Q: The target is a pyrin domain-containing protein from Percomorphaceae, and the binder is an antibody Fv. How does the starting design sit on it?

Target: MPPNTIRKALADTLEDLSKRDFEKFCHEILDRREEPRIRRNRLEGKNYLDVVDVLVCTFTESKALQVTVETLRQIDCNEDADALGEITVYISASI

Starting design: VH: QVQLQESGPGLVKPSQTLSLTCSFSGFSLSLVGRGVGWIRQPSGKGLEWLAYIDHKGEKYYNPSLKSRLTISKDTSKNQVSLKITSVTAADTAVYFCARQLPNILGYWGQGTLVTVSS VL: DIQMTQSTSSLSASVGDRVTITCRASQRISNRLAWYQQKPGKAVKLLIYYAKHLQSGVPSRFSGSGSGTDYTLTISSLQQEDFATYFCQQHYTNSLTFGQGTKLEIK

Predicted starting complex, target first:
Amino acid sequence: MPPNTIRKALADTLEDLSKRDFEKFCHEILDRREEPRIRRNRLEGKNYLDVVDVLVCTFTESKALQVTVETLRQIDCNEDADALGEITVYISASI
Amino acid sequence: QVQLQESGPGLVKPSQTLSLTCSFSGFSLSLVGRGVGWIRQPSGKGLEWLAYIDHKGEKYYNPSLKSRLTISKDTSKNQVSLKITSVTAADTAVYFCARQLPNILGYWGQGTLVTVSS
Amino acid sequence: DIQMTQSTSSLSASVGDRVTITCRASQRISNRLAWYQQKPGKAVKLLIYYAKHLQSGVPSRFSGSGSGTDYTLTISSLQQEDFATYFCQQHYTNSLTFGQGTKLEIK
């Protein structure tokens, strides 16, 4: 089933990253300079579901989506960023 | 530039299996939310949705036809296939594939005619 | 299954006319209703989804409305290229179903 919520879209996107790209993603999240910042111990060694929870709790759903798209582009996962951006148009239309 | 194109046998004999292939470009099925659906239109009018496969490989079938349908994908080739077993004249139709996201058919192929005839 | 009914199979109109095409669902579908345009020899085109949201690249003369079980597609000023067959489709369940189609013909 395609995702019908922002949390589900984030989860499916991060789940499908290679192990290497997921590690790059988390590293790039920790390197963000803009507030609010995420401390290393909240992401280190966490699975993709835990990372989604941290992102949504830290930024709220809409900002977590924006941060995720930006971070995917920063690690050169541009097709994943584009796909995530497109599906959220349909999710937003559903409300 | 999402594009989809159907290919099929044109003519199939009754009781045989109809095999169709959707070749697409401009997206990958490995990406979140991406999926391909199949729709058919018998001569005249009326569209009938047949099946859908999502990027995770989860499969959804029209309940009235489910026992005769098999959908599959080859993500590396950008292809999705549909098989319909035990065909009859009622399966004569134009067959379309479309990018389905989630249950909305945003981009369609031009269709391929399949005739079931002895 | 949710049955979708387009009670009008054919409609005649002239360029410049305001045209309304109707669609009824056998149950409430919470605005999960799409409209498609089909011309012979061409790929089917999505016009509207979620009852009223215009697909990118679709002219603004197309609009959708309705709620519950009753939905409409409106073309505010008919153009020559708008003569086609129009289908509604519910996207409420994973078992997609379509209306029978309304053919819009030149008068």

A: The heavy chain (HC) covers the target's N-terminus and the helical stretch from Glu79 to Tyr90, while the light chain (LC) meets Tyr90, Ala93 and Ser94. Binder residues are marked HC or LC, unmarked residues are the target's, and numbering is sequential along each chain. All structures and outcomes here are computed predictions, so real binding may differ. Each variant is built on and compared with the template, the best design so far.

Q: What does LC Asn94 to Tyr do in CDR-L3?

A: Predicted binding is about the same. The asparagine only grazes Met1, and the larger tyrosine finds no lasting contact. The template stays.

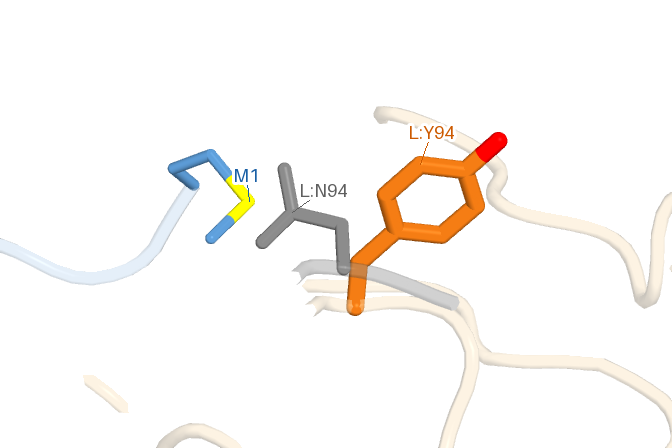
LC Asn94 to Tyr near Met1, with the old side chain gray, the new one orange and target residues blue. Each close-up shows one of several predicted models, with close polar atoms joined by dashes; the text goes by what most predictions agree on, which may be fewer bonds.

Q: And LC Tyr49 to Val, in the framework?

A: This variant is expected to be a far weaker binder. The tyrosine rests against Tyr90, a contact that a short valine probably cannot match, though the variant has no reliable pose to confirm it.

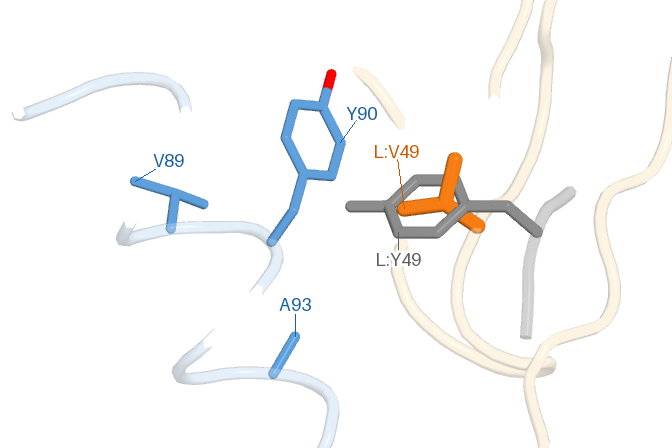
LC Tyr49 to Val, with Val89, Tyr90 and Ala93.

Q: What about HC Arg34 to Ile with LC Tyr49 to Thr?

A: A far weaker binder is expected. HC Arg34, in CDR-H1, lies against Ala83 and forms a salt bridge with Glu86. The pair removes both that charge and the ring beside Tyr90, but the new placement is uncertain and the blame cannot be divided.

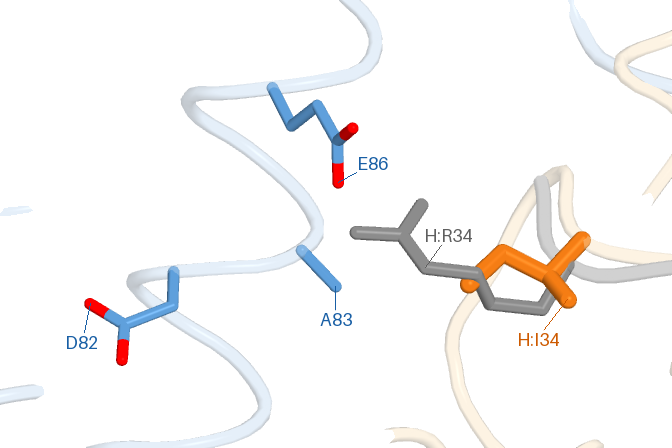
HC Arg34 to Ile, overlaid on the template's pose, with Asp82, Ala83 and Glu86.

Q: How about HC His55 to Asn with HC Gly106 to Asn?

A: This is expected to be a stronger binder, and it becomes the template. In CDR-H3, HC Asn106 donates a hydrogen bond to Glu86, where glycine has no stable contact. In CDR-H2, HC His55 brushes Asp12 and Asp16, and its replacement only Asp16, while HC Lys56 loses its salt bridge to Glu15. The new hydrogen bond is a plausible cause, but neither mutation is tested alone.

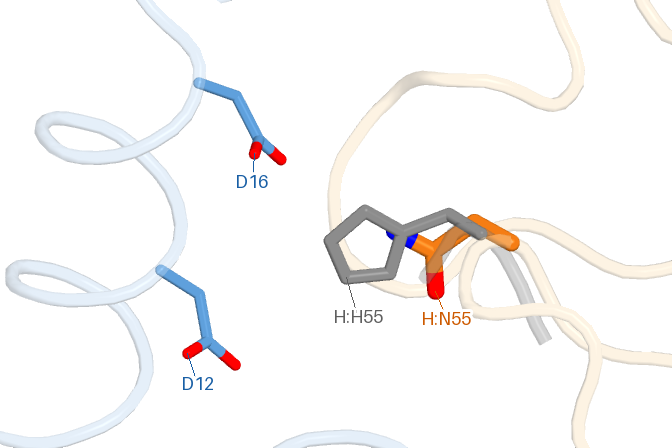
HC His55 to Asn, with Asp12 and Asp16.

Q: What comes of HC Ser30 to Asp with LC Tyr49 to Asn?

A: The expectation is a much weaker binder. In this template HC Ser30, in CDR-H1, just reaches Asp16, and LC Tyr49 only skims Val89. An aspartate might repel Asp16, but with no dependable pose, these light contacts explain little.

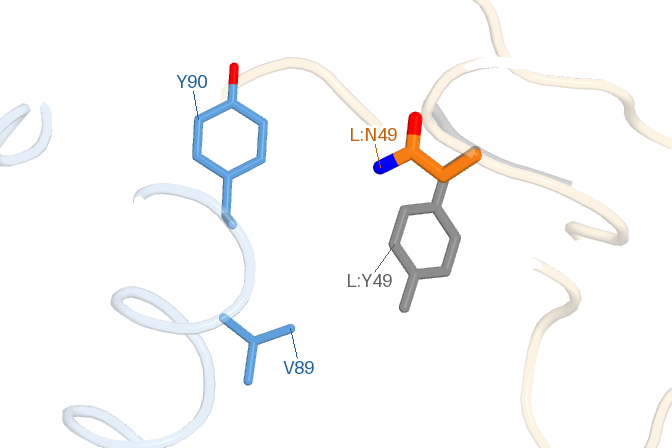
LC Tyr49 to Asn, overlaid on the template's pose, with Val89 and Tyr90.

Q: And LC Tyr50 to Trp, in CDR-L2?

A: It is expected to bind about equally well and is not kept. Tyrosine lies against Ala93 and Ser94; tryptophan retains Ala93 and hydrogen-bonds to the Tyr90 backbone. HC Asn106 also gains contact with Tyr90, and LC His53 with the Ala93 backbone, so added contacts need not bring an advantage.

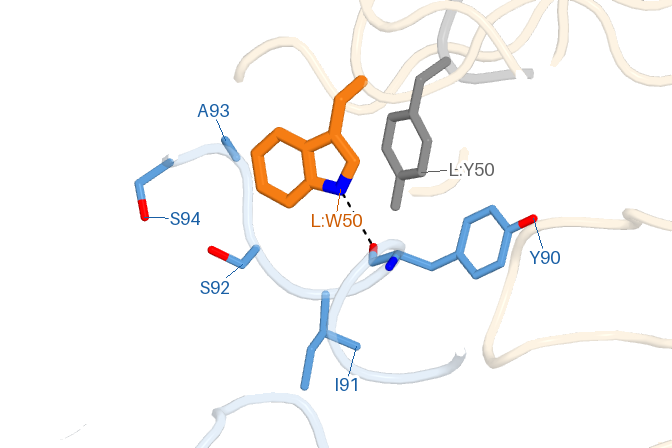
LC Tyr50 to Trp, with the target stretch from Tyr90 to Ser94.

Q: What does LC His91 to Tyr do in CDR-L3?

A: It is expected to give a weaker binder. Neither residue holds a contact with the target, so the effect may be indirect. HC Val32 leaves Pro3, HC Tyr60 gains Pro2, and HC Lys56 trades Asp12 for Glu15 and Asp16, none of which clearly explains the decline.

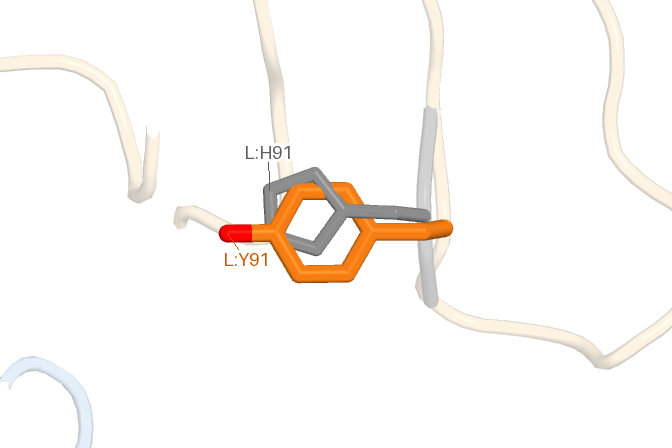
LC His91 to Tyr, with the template overlaid on the new pose and no target residue close enough to draw.

Q: What about HC Val32 to His, in CDR-H1?

A: A much weaker binder is predicted. Valine nestles among the nonpolar Pro3, Ala83, Leu84 and Ile87. A larger, more polar ring probably fits badly there, although the variant cannot be placed with confidence.

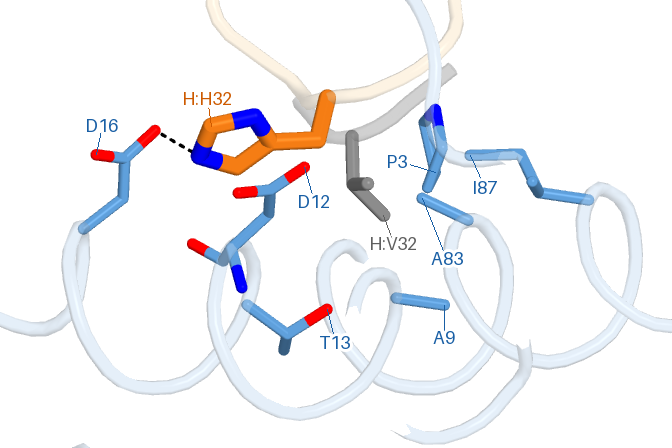
HC Val32 to His, with target residues including Pro3, Ala83 and Ile87.

Q: And LC Tyr49 to Lys?

A: That variant is expected to be a far weaker binder, and its pose is unresolved. Losing a glancing contact with Val89 hardly accounts for this; the ring may also support nearby binder loops.

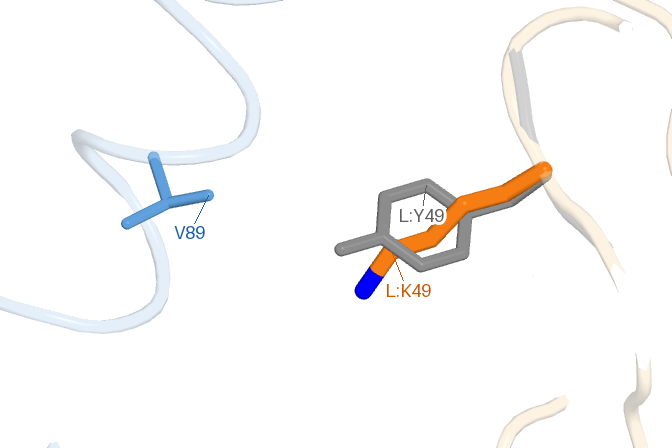
LC Tyr49 to Lys, overlaid on the template's pose, with Val89.

Q: How does HC Leu31 to Ile with HC Val32 to Lys fare?

A: Expected binding is far weaker, with no trustworthy pose. In the template, HC Leu31 lies along Glu79, Asp80 and Ala83. Putting a charge into the nonpolar site of HC Val32 seems the harsher change, but the two are not separated.

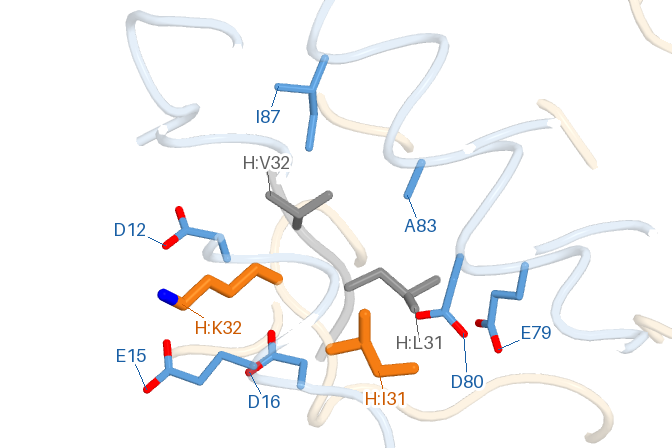
HC Leu31 to Ile and HC Val32 to Lys, with target residues including Glu79, Asp80, Ala83 and Ile87.

Q: What about HC Arg99 to Gln, in CDR-H3?

A: This is expected to be a weaker binder. Arginine forms a salt bridge with Glu86, whereas neutral glutamine finds no steady partner. HC Asn106 also loses its bond to Glu86, which suggests that the positive charge helps anchor this part of the loop.

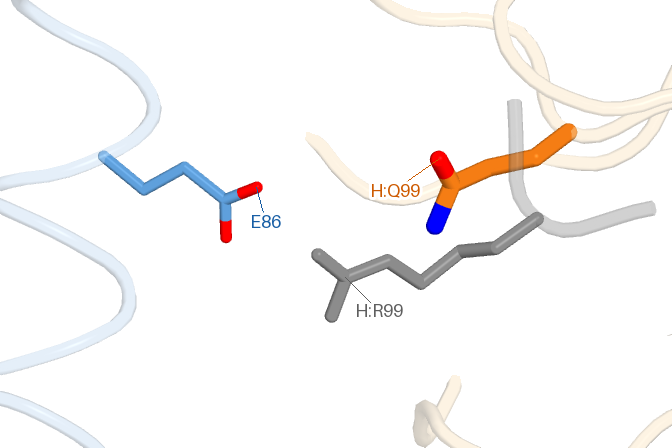
HC Arg99 to Gln, with Glu86.

Q: And HC Pro102 to Leu, in the same loop?

A: A stronger binder is expected, and the mutation joins the template. Proline contacts only Pro2, while leucine also reaches Asn4, Ile87, Tyr90 and Ile91. It appears to fill a largely hydrophobic space between the target's N-terminal loop and the helix. Elsewhere, HC Val32 leaves Pro3 and HC Lys56 switches its salt bridging from Asp12 to Glu15 and Asp16.

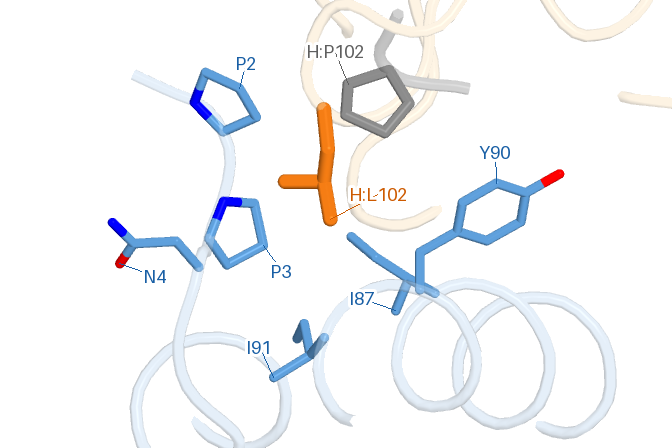
HC Pro102 to Leu, with Pro2, Pro3, Asn4, Ile87, Tyr90 and Ile91.

Q: What does HC Val32 to Thr do?

A: It is expected to make a weaker binder. Valine here touches Ala83 and Leu84; threonine keeps Ala83 but exchanges Leu84 for Asp12. The two are similar in size, so this points to a need for nonpolar character, consistent with the histidine and lysine variants.

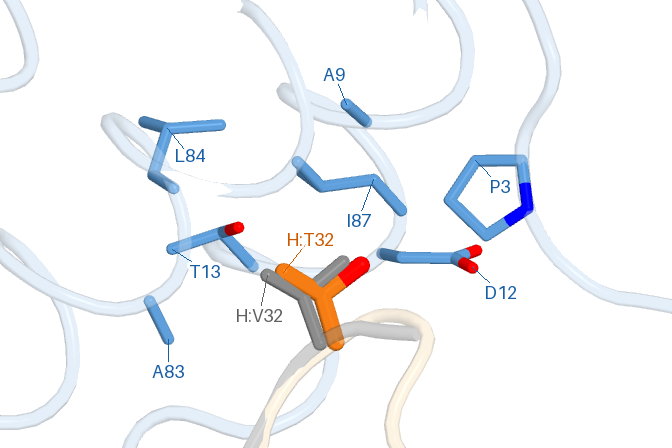
HC Val32 to Thr, with target residues including Asp12, Ala83 and Leu84.

Q: How about HC Ile104 to Asp, in CDR-H3?

A: The prediction is a weaker binder. Isoleucine presses against Tyr90, which aspartate scarcely reaches. HC Leu102 also loses Asn4 and Ile91, and HC Asn106 loses the hydrogen bond it makes to Tyr90 in this template. A carboxylate is probably a poor substitute for hydrocarbon beside that ring.

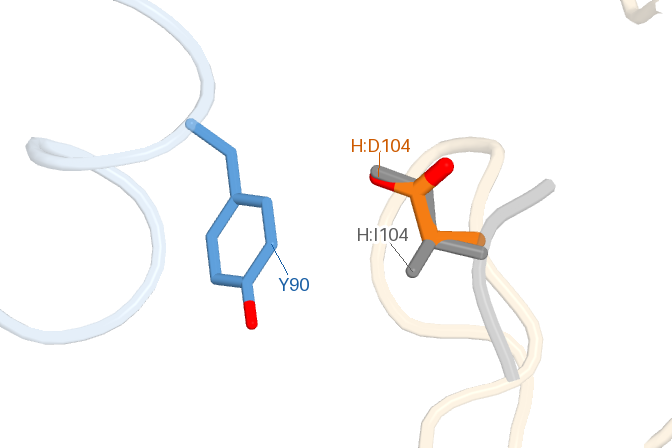
HC Ile104 to Asp, with Tyr90.

Q: And HC Leu31 to Met with LC Tyr49 to Ser?

A: Together they are expected to yield a weaker binder. Methionine keeps Ala83 but gives up Glu79 and Asp80. LC Tyr49 now rests on Tyr90 and Ala93, and serine replaces that packing with a hydrogen bond to the Tyr90 backbone. The pose shifts, and HC Glu58 and HC Tyr60 lose their bonds to the Met1 backbone. Either mutation could be responsible.

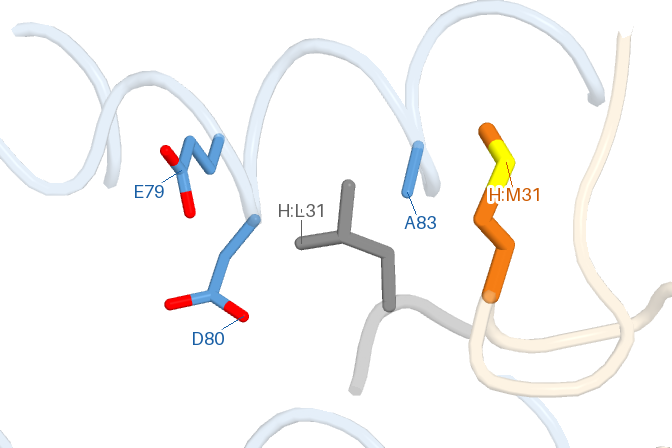
HC Leu31 to Met, with Glu79, Asp80 and Ala83.

Q: What about HC Asn106 to Gln with LC Tyr49 to Val?

A: This is expected to be a comparable binder, so the template stays. Valine only brushes Tyr90, but glutamine hydrogen-bonds to both Glu86 and Tyr90, where asparagine reaches just Tyr90. The same valine is very costly in the starting design, so context matters. The glutamine may compensate, or the mutations already carried forward may make the tyrosine less necessary.

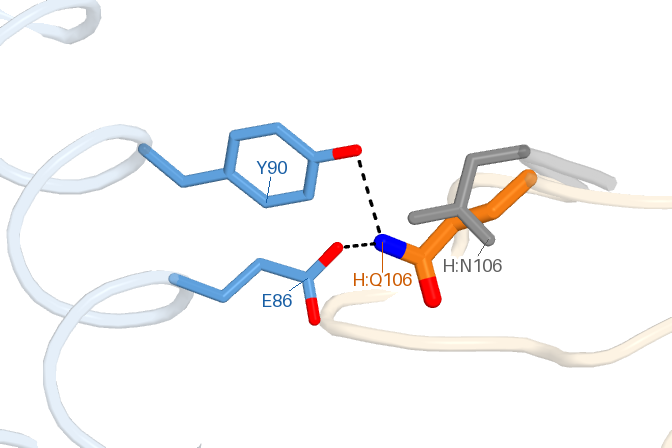
HC Asn106 to Gln, with Glu86 and Tyr90.

Q: What comes of HC Gly33 to Met with HC Arg99 to Tyr?

A: A weaker binder is expected. In CDR-H1, methionine settles against Ala9 and Ile87, where glycine only skims Pro3 and Ile87. Tyrosine, however, reduces the Glu86 salt bridge to a faint touch. That loss may outweigh the added packing, in line with HC Arg99 to Gln, though the methionine's own effect is unknown.

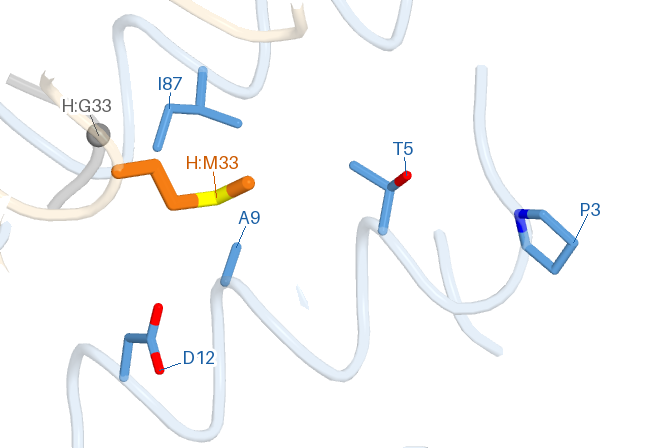
HC Gly33 to Met, with target residues including Pro3, Ala9 and Ile87.

Q: And HC Leu31 to Lys?

A: This variant is expected to be a stronger binder and becomes the template. Lysine gives up Ala83 but still lies along Glu79 and Asp80, adding a salt bridge to Asp80. Glu79 gains a salt bridge from HC Arg34 and a hydrogen bond from the HC Ser28 backbone, while HC Lys56 loses Glu15 and Asp16. A long side chain with a positive tip seems to suit this acidic patch.

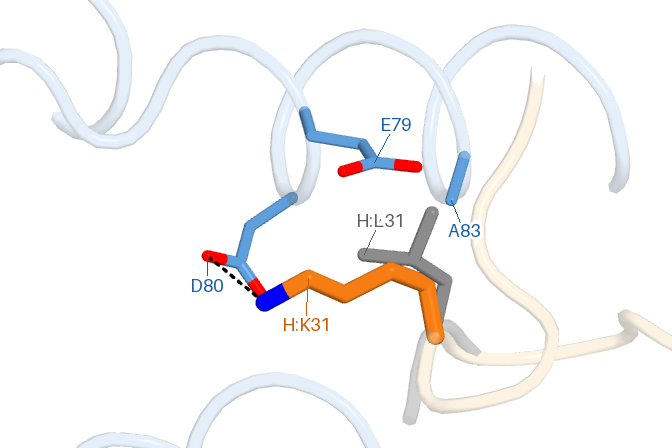
HC Leu31 to Lys, with Glu79, Asp80 and Ala83.

Q: Which design is best overall?

A: It combines HC Leu31 to Lys, HC His55 to Asn, HC Pro102 to Leu and HC Gly106 to Asn, with the LC unchanged. It is expected to be a far stronger binder than the start, and its modelled interface is moderately confident.

Final design: VH: QVQLQESGPGLVKPSQTLSLTCSFSGFSLSKVGRGVGWIRQPSGKGLEWLAYIDNKGEKYYNPSLKSRLTISKDTSKNQVSLKITSVTAADTAVYFCARQLLNILNYWGQGTLVTVSS VL: DIQMTQSTSSLSASVGDRVTITCRASQRISNRLAWYQQKPGKAVKLLIYYAKHLQSGVPSRFSGSGSGTDYTLTISSLQQEDFATYFCQQHYTNSLTFGQGTKLEIK

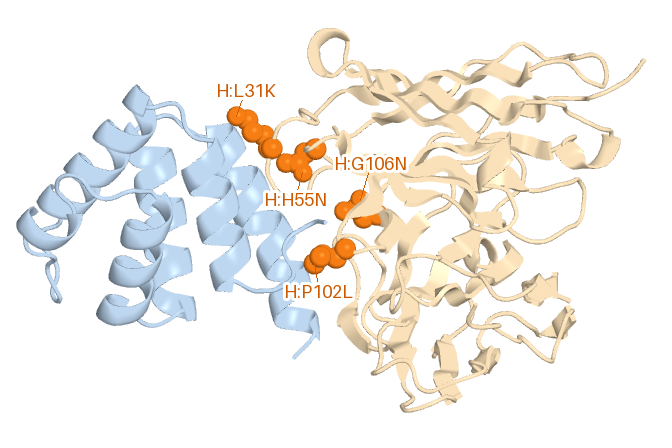
The final complex, with the target pale blue, the binder pale orange and the side chains that differ from the start as orange spheres.

Q: So what does this target want from a binder?

A: The predictions favor positive charge facing its acidic helical surface: HC Lys31 at Asp80, HC Arg34 at Glu79 and Glu86, and HC Arg99 at Glu86. An amide such as HC Asn106 can bond to Glu86 and Tyr90, though its benefit is seen only alongside HC Asn55.

They also favor nonpolar side chains on the neighbouring hydrophobic surface: a small HC Val32 against Ala83 and Leu84, HC Leu101 and HC Leu102 over Ile87 and Tyr90, and HC Ile104 on Tyr90. The aromatic LC Tyr49 and LC Tyr50 cover Tyr90, Ala93 and Ser94, while polar CDR-H2 side chains hold the Met1 backbone.

They argue against polar or charged replacements for HC Val32, an acid in place of HC Ile104, removing the arginines at Glu86, and tyrosine in place of LC His91. LC Tyr49 is best retained, since its replacement is tolerated only in the variant carrying both HC Leu102 and HC Gln106.